The starting design was a 67-residue minibinder that lay against its target, a nucleotidyl transferase AbiEii/AbiGii toxin family protein, with two helices and the short strand between them. All structures and binding outcomes described here were predicted in silico, not measured.

The target sequence was: MEKLSEFIWHMKLERNQIQVLGGSAMVLRGLRLETADIDLYVPTEVCRQMVMTRVYCKMAVKDKPHVMWVVGGVIDARDTKHECDRVINGYPVQSLKSILELKLPLNREKDEKDIQVLREAIARE

The starting binder sequence was: NEEEEKKVVEDVRKEFDEIIKRYGLRVENNVVKVEGESPELKKALREAGDDFFKRLDKIIEEEKAKQ

On the binder's first helix, Glu5 met target Trp9 and His10, and Val12 rested on target Val55. The binder's strand paired with a strand of the target through a backbone hydrogen bond from Val32 to target Lys58. From the second helix, Phe52, Phe53, Leu56 and Ile60 together covered the target helix between Lys3 and His10, with the two phenylalanines also reaching neighboring hydrophobic residues. Binder Asp50 formed a salt bridge with target Lys3.

Our calculations indicated that the first candidate, G49Q+D57N, strongly favored complex formation relative to the starting design. In the binder's second helix, Gly49 had only grazed target Val71 and Val74. Gln49 packed against target Gly72 and Val74 and hydrogen-bonded to the backbone of Val55, Gly72, Val74 and Ile75. A glutamine amide can both donate and accept hydrogen bonds, which suits exposed loop backbone. Farther along the helix, Asn57 replaced an acid lying near target Glu2 and Glu6 with a neutral group that hydrogen-bonded to both. The two contributions could not be separated, and both changes were carried forward as the running best.

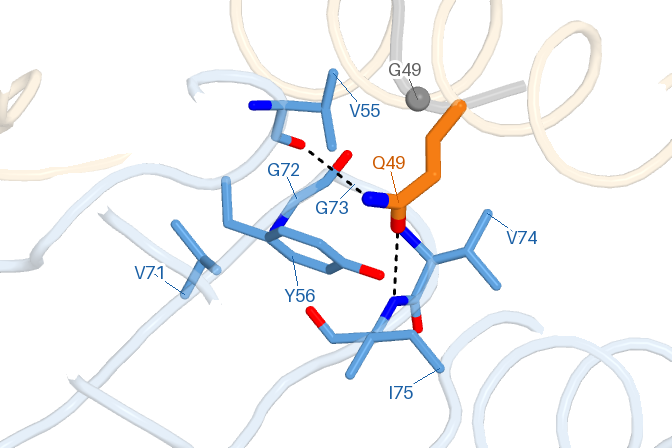
G49Q is shown beside target Val55, Gly72, Val74 and Ile75, with the old side chain in gray, the new one in orange and target residues in blue. Here and below, any dashes link polar atoms that lie close in one sampled model; a bond that most other predictions lack is treated as absent in the text.

The binder was next modified through R13K+Q49V, and its predicted affinity fell sharply. Arg13, on the first helix, had hydrogen-bonded to the backbone of target Thr53 and leaned on Arg54, while Gln49 had supplied the backbone bonds just described. The candidate could not be placed reliably on the target, so its contacts were unknown. Valine has no side-chain hydrogen-bonding groups and lysine lacks arginine's broad guanidinium, so either change might have been responsible. Neither was kept.

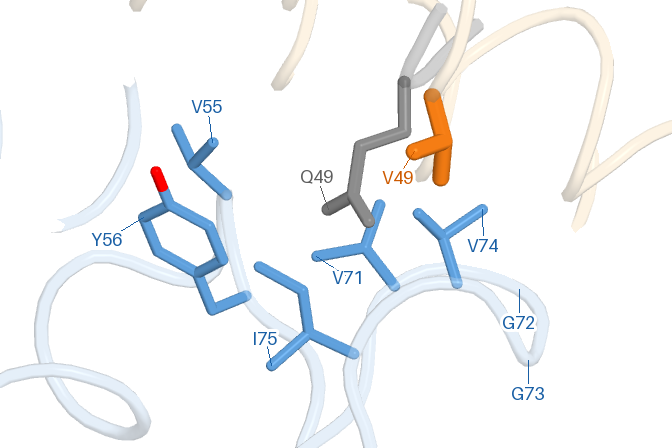
Q49V is shown with target Val55, Tyr56 and the stretch from Val71 to Ile75.

For L45P, modelled binding deteriorated greatly relative to the running best. Binder Leu45 had rested against target Cys57, and no dependable complex emerged with proline in its place. Proline lacks the backbone amide hydrogen that a helix uses, so this rejected change may have distorted the second helix as well as removing a hydrophobic contact.

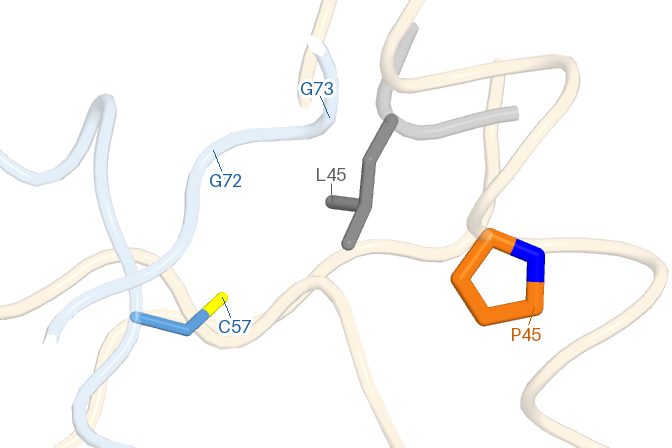
L45P is overlaid on the earlier design's pose, near target Cys57, Gly72 and Gly73.

Computed ranking placed V9A far below the running best, and it was discarded. Val9, on the binder's first helix, had made only marginal contact with target Thr53 and Val55, yet the alanine candidate had no well-defined binding position. Such light contacts did not explain so large a loss.

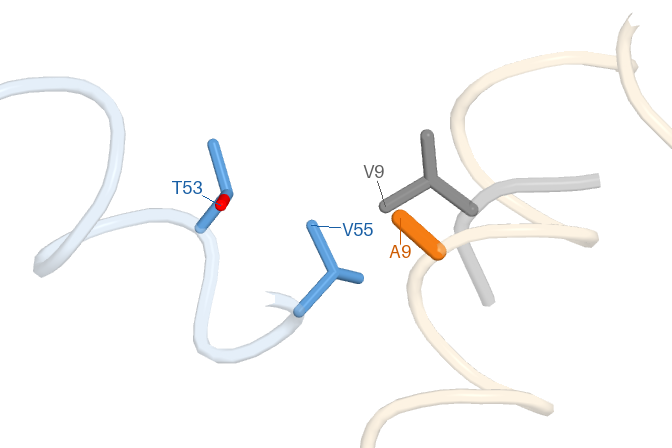
V9A is shown with target Thr53 and Val55.

When F16P+K33E+G36E+F52Y was introduced into the running best, predicted binding declined steeply. Binder Phe16 had covered target Arg54 through Cys57, and binder Phe52 had lain against His10 and Val55. Lys33 on the strand and Gly36 in the following loop had merely brushed target Lys58 and Met59, respectively. The model gave no trustworthy arrangement for the candidate, which was dropped. A proline within the first helix was a plausible cause, although the two added acids or the tyrosine hydroxyl could also have contributed.

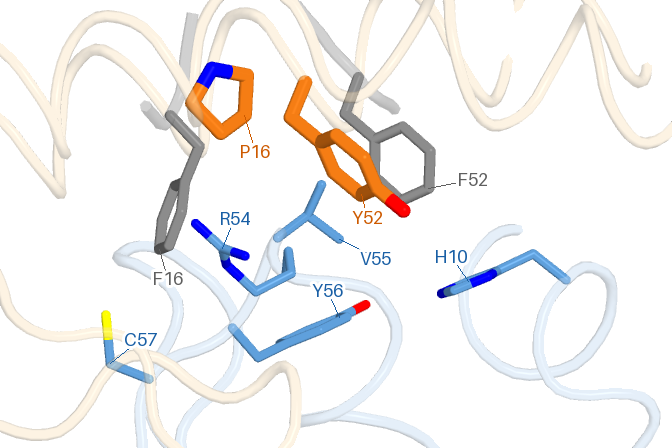
F16P and F52Y are overlaid on the earlier design's pose, with target His10 and Arg54 through Cys57.

The calculations indicated that F16D alone strongly disfavored complex formation. The aromatic ring that had spanned target Arg54, Val55, Tyr56 and Cys57 gave way to a short carboxylate, and the binder's placement became uncertain. Stripping water from a charge beside this partly hydrophobic patch would probably be costly. The running best retained Phe16.

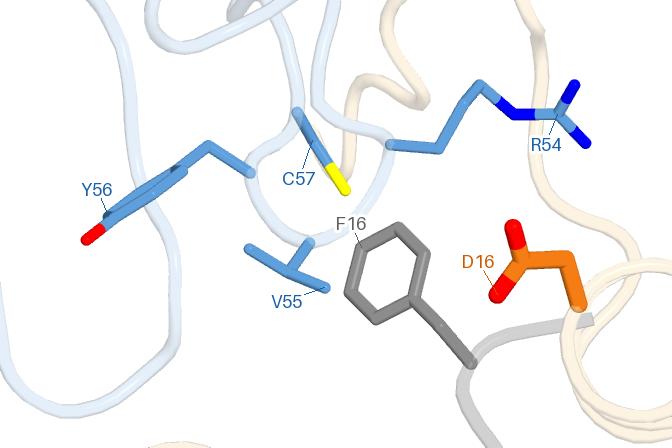
F16D is overlaid on the earlier design's pose, beside target Arg54, Val55, Tyr56 and Cys57.

Modification through V12M+V31Y+V34W+I59K lowered the expected affinity by a wide margin. Binder Val12 had contacted target Val55, Val31 had contacted Val51, and Ile59 had contacted Trp9. On the strand, Val34 had fitted against target Cys57 and Met59 while its backbone paired with Lys58 and Ala60. No reliable complex was obtained. Enlarging three valines may have crowded the interface, and lysine put a charge at a hydrophobic contact, but no single change could be blamed. All four were set aside.

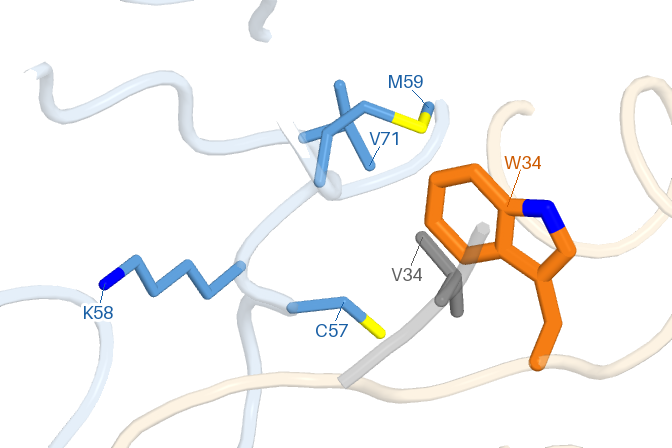
V34W is overlaid on the earlier design's pose, among target Cys57, Lys58, Met59 and Val71.

With G36A, predicted binding persisted essentially unchanged. This binder loop residue only skimmed target Met59, with or without the methyl group. Elsewhere, binder Gln49 gained contact with target Tyr56 but lost its bond to Gly72, Asn57 lost its bond to target Glu2, and Lys42 approached the like charge of target Lys110. These shifts brought no net advantage, and glycine stayed.

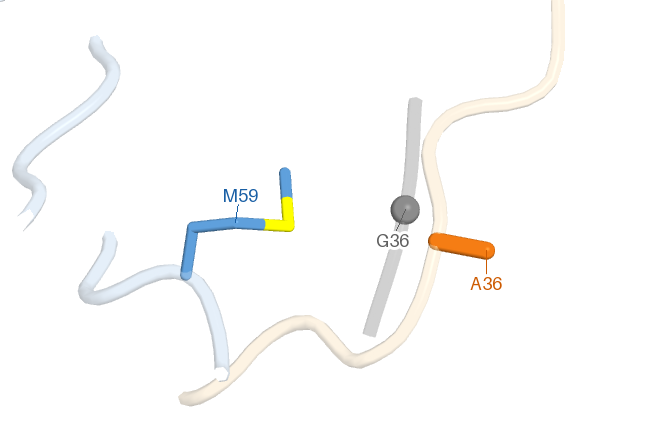
G36A is shown next to target Met59.

The model placed E5Y above the running best. Near the start of the binder's first helix, Glu5 had been touching only target Trp9, whereas Tyr5 packed against both Trp9 and His10 and hydrogen-bonded to the histidine. Tyrosine offers a flat ring and a polar tip, a combination that probably suited this pair of aromatic side chains. Although binder Asn57 lost its hydrogen bond to target Glu2, the candidate became the running best.

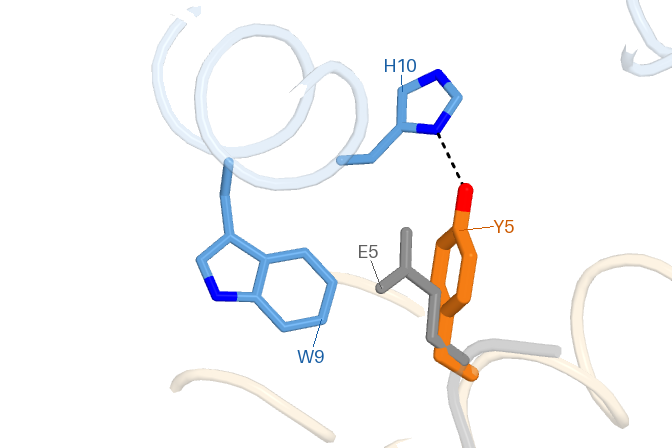
E5Y is shown with target Trp9 and His10.

When V9L+K33L+V34L+N57D was introduced, modelled binding improved. Leu9 on the first helix and Leu33 on the strand turned glancing contacts into packing against target Val55 and Lys58, respectively; the hydrocarbon stem of a lysine can serve as a nonpolar surface. Leu34 preserved the valine's contacts with target Cys57 and Met59 and its backbone pairing. The return to Asp57 gave up a hydrogen bond and restored a like charge beside target Glu6, so the amide there was evidently not indispensable. Added hydrophobic contact was a reasonable explanation for the gain, though no change was isolated. All four entered the running best.

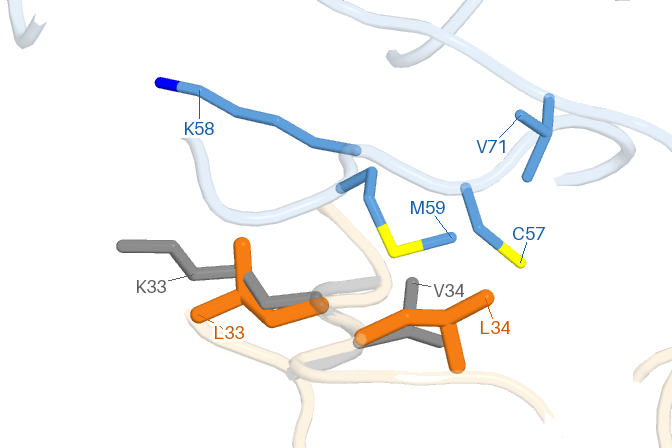
V34L and K33L are shown with target Cys57, Lys58, Met59 and Val71.

Our calculations indicated that the reversion Y5E disfavored complex formation. Binder Glu5 still touched target Trp9 but lost both the packing and the hydrogen bond with His10, and binder Leu56 lost contact with target Glu6. The result supported the preference for tyrosine in a second sequence background, and Tyr5 was retained.

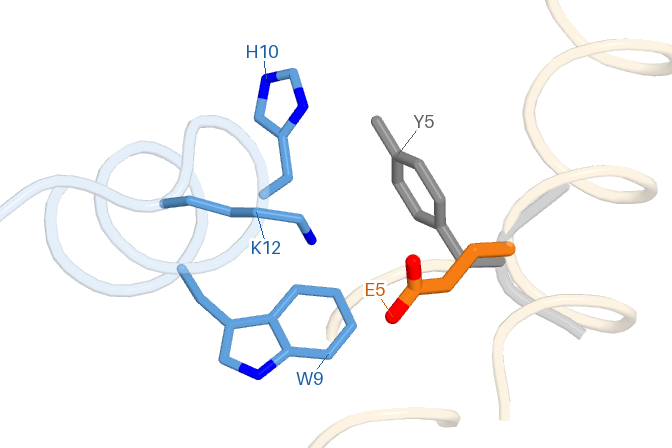
Y5E is shown with target Trp9, His10 and Lys12.

The binder was then altered through D11E, and its computed affinity held steady. Neither acid made a lasting contact with the target from this first-helix position, so lengthening the side chain while keeping its charge presumably mattered little. The change was not adopted.

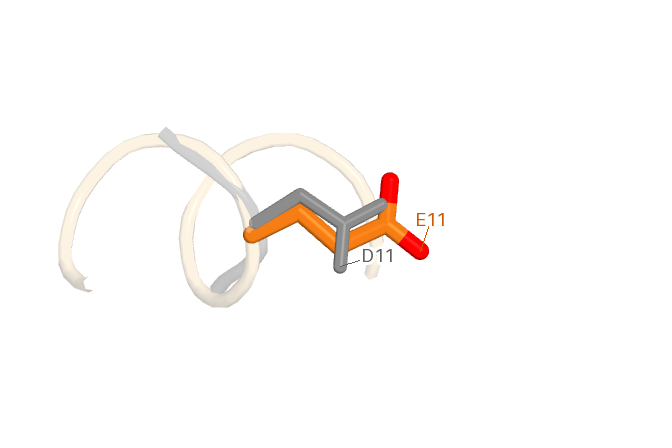
D11E is shown with no target residue close enough to be drawn.

For V12A+G36A, expected binding remained about that of the running best, which was left as it was. Before and after the changes, binder position 12 only grazed target Val55 and position 36 only grazed Met59, consistent with both being peripheral in this design. Binder Phe52 lost its contact with Val55, while Arg46 no longer lay near the like charge of target Lys3.

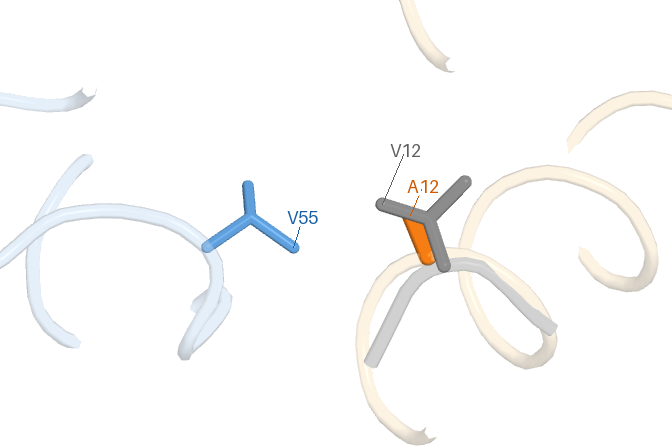
V12A is shown beside target Val55.

The prediction for F16V placed it level with the running best. By this stage binder Phe16 packed only against target Val55; valine made just a light touch on Arg54 and Val55, while binder Leu45 regained contact with target Cys57. Set beside F16D, this suggested that nonpolar character mattered more than the ring itself, although the two were tested in different backgrounds. Phenylalanine was kept.

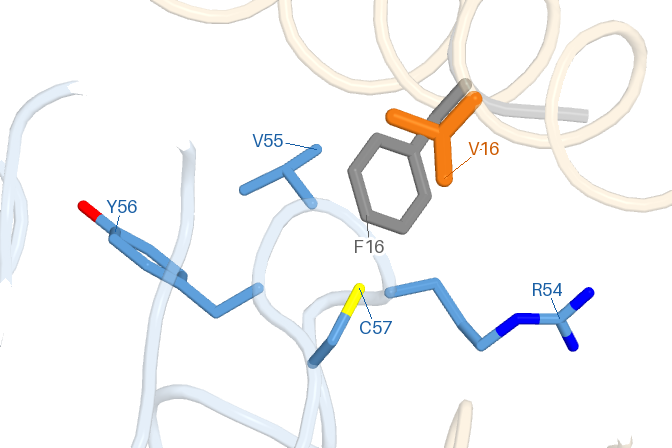
F16V is shown with target Arg54, Val55, Tyr56 and Cys57.

When N30F+L34V+E40K+Q49A was introduced, predicted binding declined severely. Binder Asn30, in the loop before the strand, had hydrogen-bonded to target Arg54, and Gln49 to the backbone of target Val74 and Ile75. Neither replacement side chain could form such bonds, and the candidate had no credible docked position. Those losses seemed the likelier causes, since Glu40 had no persistent target contact and valine at position 34 had earlier made the same contacts as leucine. The changes were not separated, however, and none was carried forward.

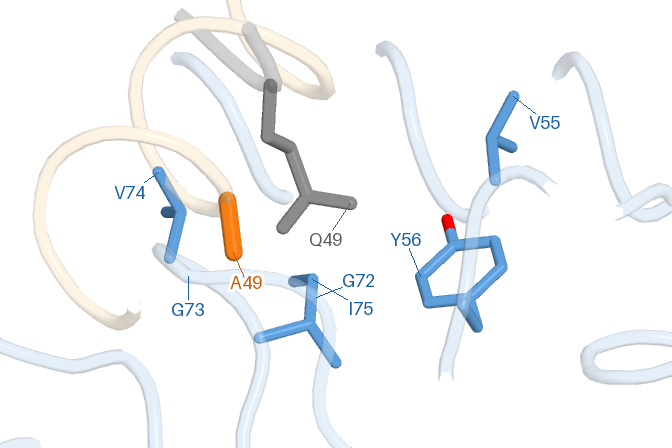
Q49A is overlaid on the earlier design's pose, near target Val55, Tyr56 and Gly72 through Ile75.

The calculations indicated that Y5R+R46K strongly disfavored complex formation. Binder Arg5 still lay against target Trp9 and His10, but it lacked the hydrogen bond and brought a positive charge near target Lys12. On the second helix, Arg46 had formed a salt bridge with target Asp37 and a hydrogen bond to the backbone of Ala36, whereas Lys46 kept only the contact with Gly73. Conserving the charge thus failed to conserve the interactions, perhaps because they required arginine's reach and multiple donors. Either change could have contributed, and both were rejected.

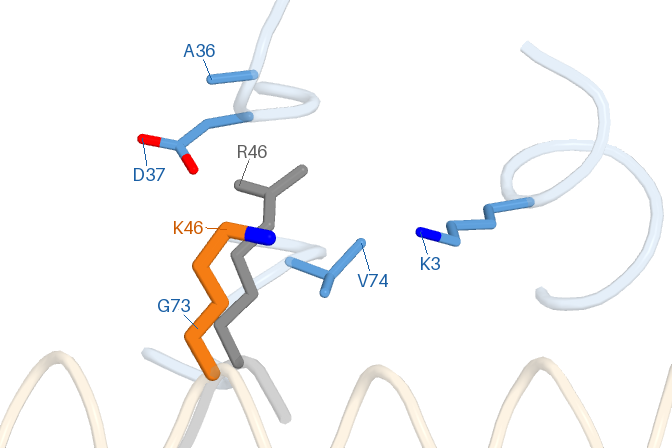
R46K is shown with target Lys3, Ala36, Asp37, Gly73 and Val74.

The best design overall carried E5Y+V9L+K33L+V34L+G49Q, with position 57 back at its original aspartate. Its interface was modelled with confidence, and it was predicted to bind far better than the starting design.

Its sequence was: NEEEYKKVLEDVRKEFDEIIKRYGLRVENNVVLLEGESPELKKALREAQDDFFKRLDKIIEEEKAKQ

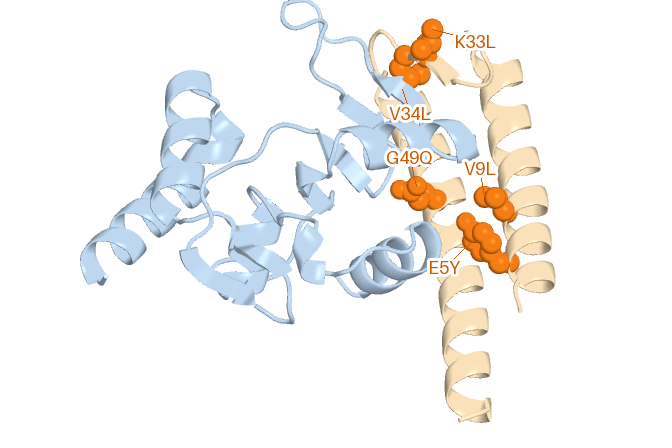
The whole final complex is shown with the target in pale blue, the binder in pale orange and the side chains that differ from the start as orange spheres.

Taken together, the predictions favored a binder that combined hydrophobic coverage with hydrogen bonds to the target's backbone. The best-isolated gain came from tyrosine at binder position 5, facing target Trp9 and His10. Evidence from combined changes supported Gln49 against the backbone of target Val74 and Ile75, Arg46 beside target Ala36 and Asp37, and leucines at binder positions 9, 33 and 34, with the strand paired to target Lys58 and Ala60. Binder Phe52, Phe53, Leu56, Ile59 and Ile60 supplied a nonpolar face for the target helix, though none was tested alone. Position 16 accepted either phenylalanine or valine, and positions 11, 12 and 36 tolerated small changes. The predictions disfavored proline within the helices, alanine at position 9 and an acid at position 5 or 16. Less certainly, they also argued against removing the amide at position 49, placing a positive charge near target Lys12, or loading the binder's strand and the loop before it with bulky aromatic residues.